# Nanobody variants against a ketosteroid isomerase-like protein

The target is a ketosteroid isomerase-like protein from Alphaproteobacteria.

Target sequence: MSEESTVLAVAERFFAAVEAGDAATVRDSYAPDVVIWHGHTRQQQDRETNVDTLTQFIALTGDRRYTDRKLRFFPGGFVQQHLLIATSNGGAVLELPAALVCEVADGRITRLEEYFDNAAVIEWSQAPNFA

Starting nanobody, numbered sequentially along the chain: DVQLVESGGGLVQPGGSLRLSCVASGFSLKNHGTGWVRQAPGKGLEWVSYIGVIGKTYYADSVEGRFAISRDNAKNTLYLQMNRLKPEDTAVYYCAKEYGPWFPHDVENMEIAGQGTQVTVSS

Every structure and outcome here is computed, and none is measured.

## 1. Trp102 to Gln

As a result of changing binder Trp102 to Gln, predicted affinity falls relative to the starting design, our reference. The tryptophan lies against target Phe57, Phe116 and Val121, whereas the mutant cannot be placed reliably. A smaller, polar amide probably suits this hydrophobic patch poorly.

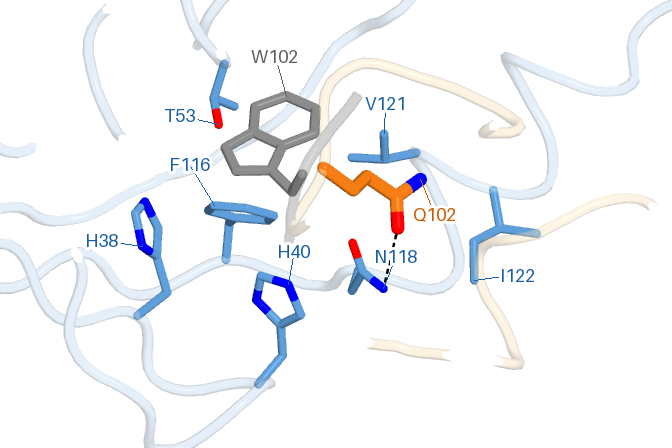
Trp102 to Gln, with the old side chain gray, the new one orange, and target residues including Phe116 and Val121 blue. Only one of the repeated predictions is pictured each time, with dashes for its possible hydrogen bonds; the discussion ignores those that don't recur across predictions.

## 2. Tyr99 to Lys

The prediction places Tyr99 to Lys below the reference. Tyr99 rests on target Ile122 and Gln126 and makes a backbone hydrogen bond with Ser125. The mutant's position on the target is uncertain; a flexible, charged chain may be a poor substitute for the ring.

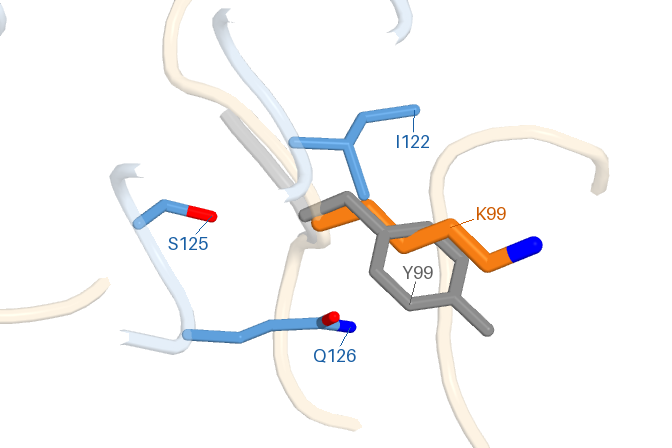
Tyr99 to Lys beside target Ile122, Ser125 and Gln126.

## 3. Asn31 to Met

Introducing Asn31 to Met is expected to lower binding. Asn31 touches Ala131, the last residue of the target chain. With no dependable model of the mutant complex, the contacts do not explain the loss.

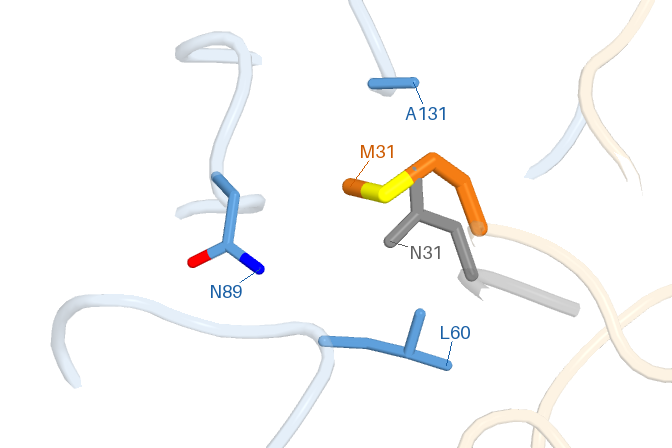
Asn31 to Met with target Leu60, Asn89 and Ala131.

## 4. Trp102 to Phe and Asn109 to Gly

With Trp102 to Phe and Asn109 to Gly together, computed affinity is lost, and the binding geometry is unresolved. Phenylalanine offers less surface to target Phe57, Phe116 and Val121. Binder Asn109 has no consistent target contact, but glycine could loosen its loop, so either replacement may be responsible.

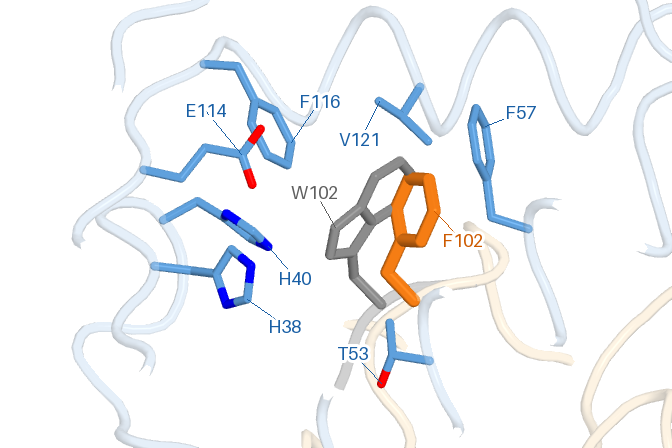
Trp102 to Phe among target His40, Phe57, Phe116 and Val121.

## 5. Val53 to Gly

Modelling ranks Val53 to Gly below the reference. Val53 meets target Gln56 through both packing and a backbone hydrogen bond, while the mutant finds no convincing placement. Losing the side chain probably costs both surface and backbone rigidity.

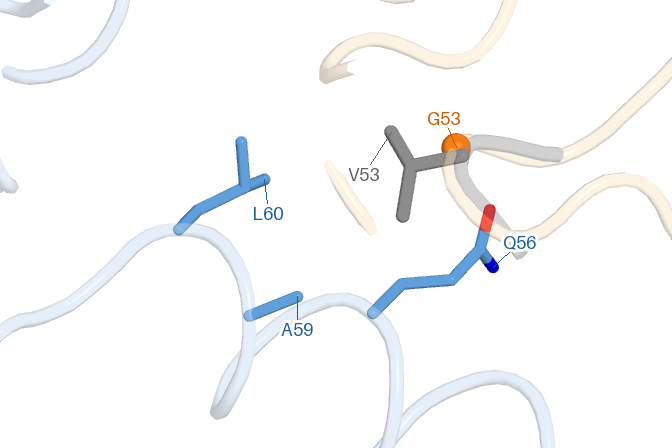
Val53 to Gly, overlaid on the reference pose, with target Gln56, Ala59 and Leu60.

## 6. Ile54 to His

Introducing Ile54 to His is predicted to weaken binding. Isoleucine leans on Asp52 and Thr55 in a target helix. A flat, more polar imidazole may fit there less well, although the mutant's pose is too uncertain to tell.

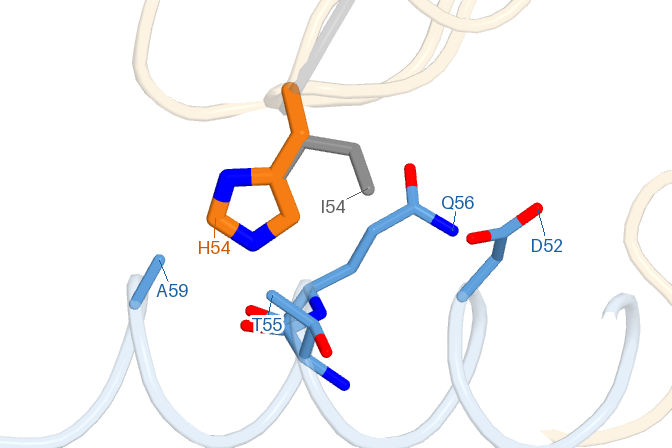
Ile54 to His, overlaid on the reference pose, with target Asp52, Thr55 and Gln56.

## 7. Val53 to Ser

As a result of Val53 to Ser, predicted affinity drops, again without a trustworthy pose. Serine, like glycine, lacks the branched nonpolar surface that valine sets against target Gln56, suggesting that this packing matters. The starting design remains the reference.

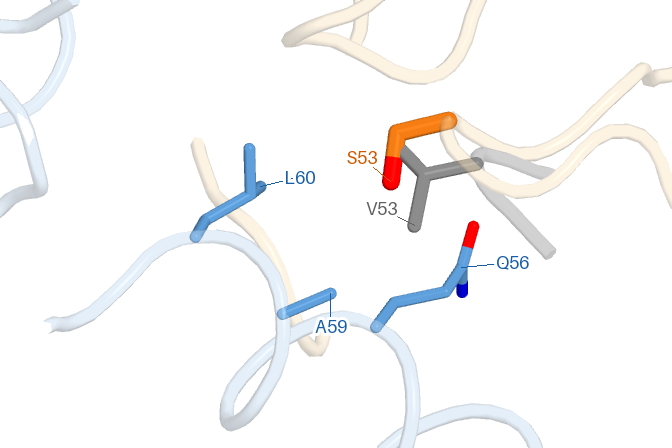
Val53 to Ser near target Gln56, Ala59 and Leu60.

## 8. Gly52 to Met

The prediction puts binder Gly52 to Met far above the reference. Glycine only grazes target Gln56, whereas methionine lies along Asp52, Thr53 and Gln56, apparently filling empty space beside the helix. Binder Pro101 also gains a backbone hydrogen bond to target Gln56. This mutant becomes the reference.

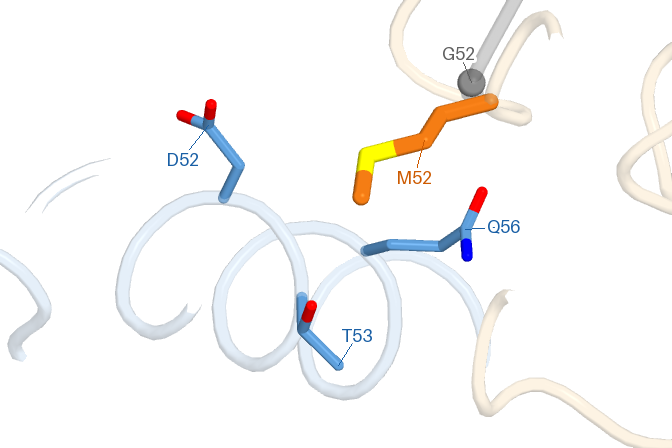
Binder Gly52 to Met against target Asp52, Thr53 and Gln56.

## 9. Tyr99 to Phe

Introducing Tyr99 to Phe leaves predicted binding about the same. In the current reference, tyrosine contacts target Ile122; phenylalanine keeps that contact and adds Gln126. Taken with the lysine mutant, this suggests that the ring matters more than its hydroxyl. Tyr99 stays.

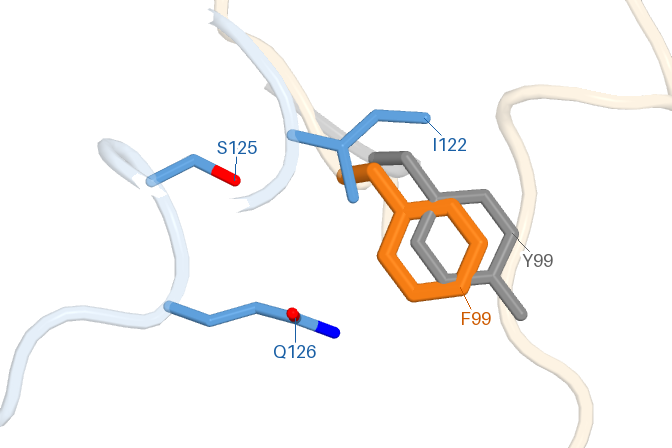
Tyr99 to Phe beside target Ile122, Ser125 and Gln126.

## 10. Tyr58 to Arg

Changing Tyr58 to Arg costs predicted affinity. Tyrosine sits against target Thr49 and hydrogen-bonds to Asp52. Arginine keeps the packing but bonds to Thr49 instead, forming no salt bridge with the aspartate despite its charge. The original bond appears more useful, and Tyr58 is retained.

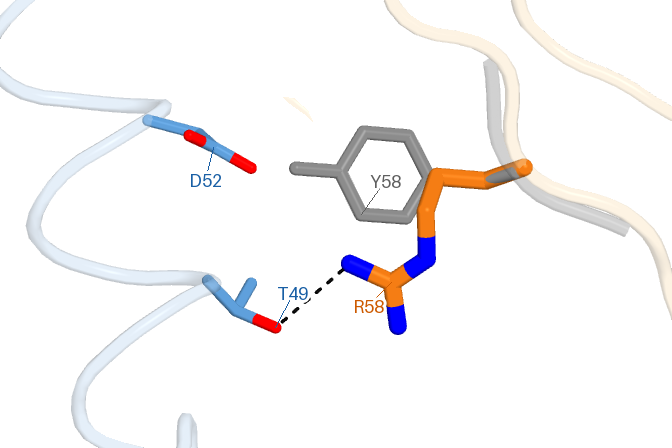
Tyr58 to Arg with target Thr49 and Asp52.

## 11. Pro101 to Ile and Phe103 to Trp

Modelling places Pro101 to Ile with Phe103 to Trp above the reference. Isoleucine preserves proline's contacts with target Gln56 and Phe57 and also reaches Leu60, Val121, Trp124 and Phe130. Binder position 103 trades target Gln45 for Thr49. Broader hydrophobic burial is a plausible cause, but neither replacement is isolated. Both carry forward.

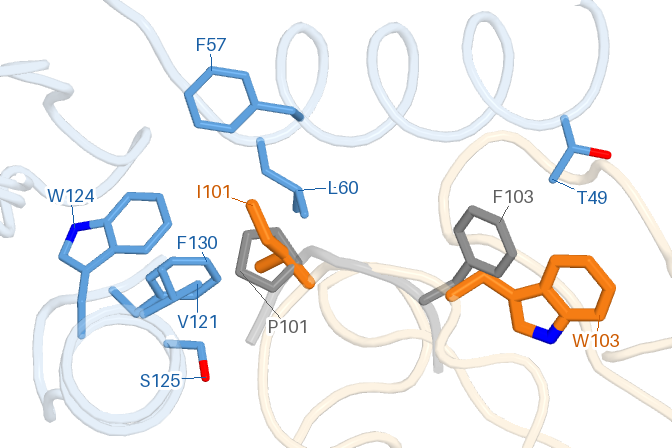
Pro101 to Ile and Phe103 to Trp with target Thr49, Phe57, Leu60, Val121 and Trp124.

## 12. Trp103 to Gly

Introducing Trp103 to Gly is expected to raise binding. The contact with target Thr49 disappears and glycine merely brushes Gln56, but neighbouring binder Trp102 gains a backbone hydrogen bond to target Thr53. Less bulk or more flexibility may let the loop settle. Gly103 joins the reference.

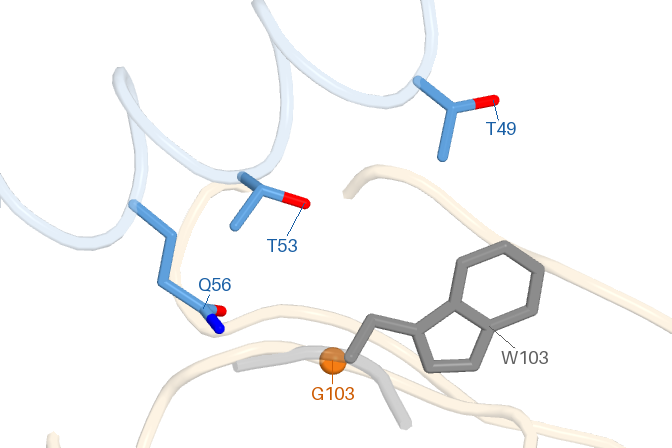
Trp103 to Gly near target Thr49, Thr53 and Gln56.

## 13. Val53 to Ile and Ile101 to Leu

As a result of Val53 to Ile and Ile101 to Leu, computed affinity falls sharply. Ile53 keeps valine's contacts, and Leu101 loses only target Val121. Elsewhere, binder Asn31 and Ile54 lose packing against target Ala131 and Gln56, respectively, while binder Met52 and Tyr58 gain it against Thr53 and Thr49. These modest shifts do not explain so large a drop. Neither replacement is kept.

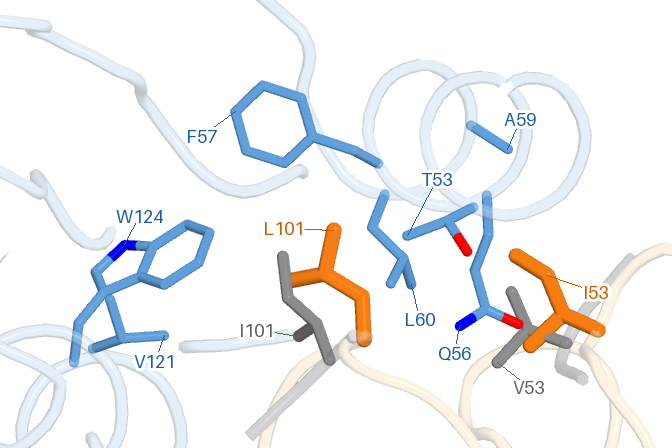
Val53 to Ile and Ile101 to Leu with target Gln56, Phe57, Leu60 and Val121.

## 14. Tyr58 to Lys and Gly100 to Leu

The prediction ranks Tyr58 to Lys with Gly100 to Leu far below the reference. Lysine exchanges the hydrogen bond to target Asp52 for a salt bridge. Leucine presses on target Asn118 and Ile122, where glycine makes little contact, and binder Pro104 reaches target Thr41 and Gln43.

However, binder Ile101 and Trp102 lose their backbone bonds to target Gln56 and Thr53, and Trp102 leaves target His40. Leucine may displace the loop, though the two effects cannot be separated.

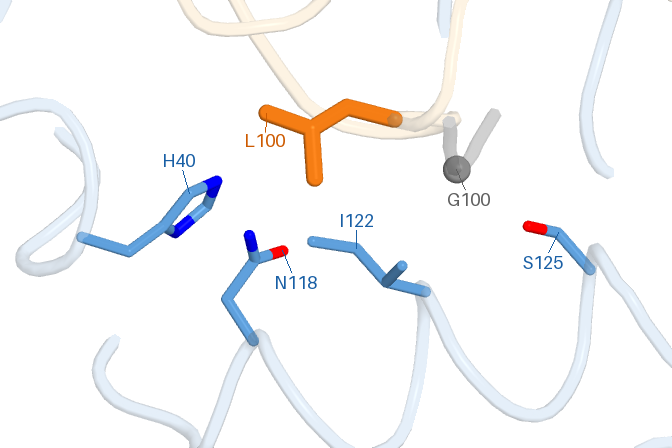
Gly100 to Leu with target His40, Asn118, Ile122 and Ser125.

## 15. Tyr50 to Phe and Gly100 to Asn

Introducing Tyr50 to Phe and Gly100 to Asn is predicted to lower binding greatly. Removing the tyrosine hydroxyl eliminates a hydrogen bond to target Gln56, and Asn100 only skims target Asn118 and Ile122. Binder Lys56 and Tyr99 also lose their packing against target Asp52 and Ile122. Either replacement could be at fault, and the reference stands.

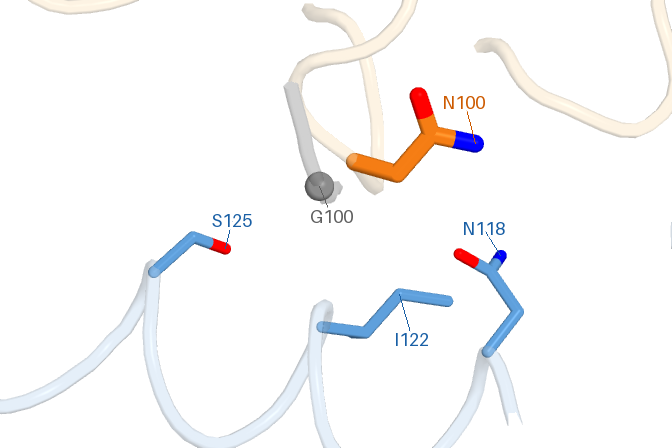
Gly100 to Asn near target Asn118, Ile122 and Ser125.

## 16. Ile101 to Arg

With Ile101 to Arg, much predicted affinity is lost. Arginine retains target Phe57 but gives up Leu60, Val121, Trp124 and the backbone bond to Gln56. A long, charged side chain probably suits this nonpolar site poorly. New contacts from binder Met52 to target Thr53 and binder Tyr99 to target Gln126 do not compensate.

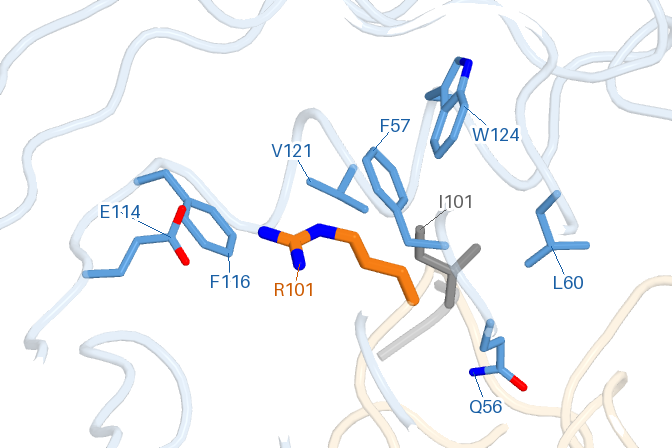
Ile101 to Arg among target Gln56, Phe57, Leu60, Val121 and Trp124.

## 17. Gly100 to Ser

Modelling places Gly100 to Ser above the reference. Glycine scarcely reaches target Ile122 and Ser125, whereas serine hydrogen-bonds to Asn118, plausibly a useful link for little added bulk.

Binder Met52 and Tyr58 gain packing against target Thr53 and Thr49. Binder Ile101 swaps its backbone bond to target Gln56 for packing and loses Leu60 and Val121, so those contacts appear dispensable here. Ser100 is kept.

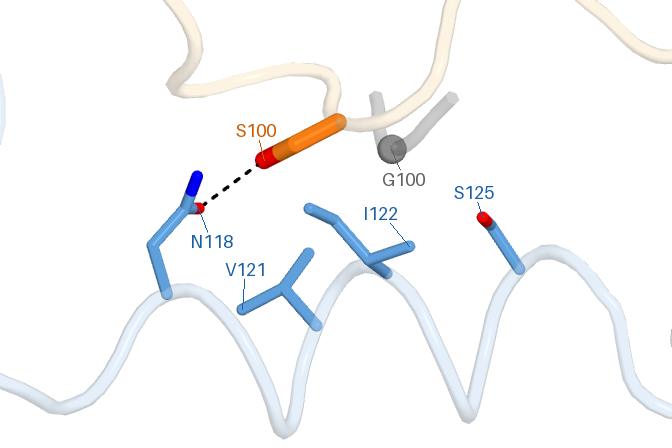
Gly100 to Ser with target Asn118, Val121, Ile122 and Ser125.

## The overall best design

Mutant 17 ranks highest, with predicted binding far better than at the start. It carries Gly52 to Met, Gly100 to Ser, Pro101 to Ile and Phe103 to Gly.

Final sequence: DVQLVESGGGLVQPGGSLRLSCVASGFSLKNHGTGWVRQAPGKGLEWVSYIMVIGKTYYADSVEGRFAISRDNAKNTLYLQMNRLKPEDTAVYYCAKEYSIWGPHDVENMEIAGQGTQVTVSS

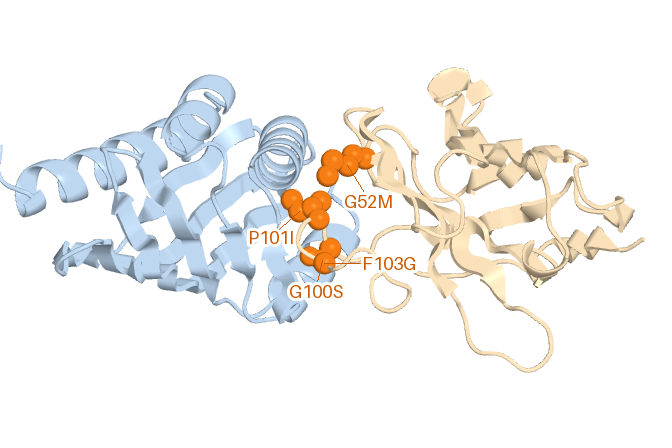
The final complex, with the target pale blue, the binder pale orange and side chains that differ from the start as orange spheres.

## What this target wants from a binder

The predictions favor close coverage of the target's helical face from Thr49 to Leu60, centered on Gln56. Methionine at binder position 52 gives the largest single gain. Around it, the preferred binder residues are branched, nonpolar Val53 and Ile54, with Tyr50 and Tyr58 hydrogen-bonding to target Gln56 and Asp52.

In the binder's long loop, they favor Trp102 against target Phe57, Phe116 and Val121, with Ile101 alongside. Binder position 99 accepts either tyrosine or phenylalanine against target Ile122, position 100 benefits from a small hydrogen-bonding serine facing target Asn118, and position 103 does better as glycine than as tryptophan.

On the binder, the predictions argue against positive charge at 58, 99 or 101, glutamine at 102, histidine at 54, methionine at 31 and shrinking position 53. Larger residues at 100, phenylalanine at 50 or 102, and even the conservative Ile53 and Leu101 are suspect, though each is tested only in a pair. Overall, the predictions seem to favor side chains that fit together without crowding the loop over those that simply add contacts.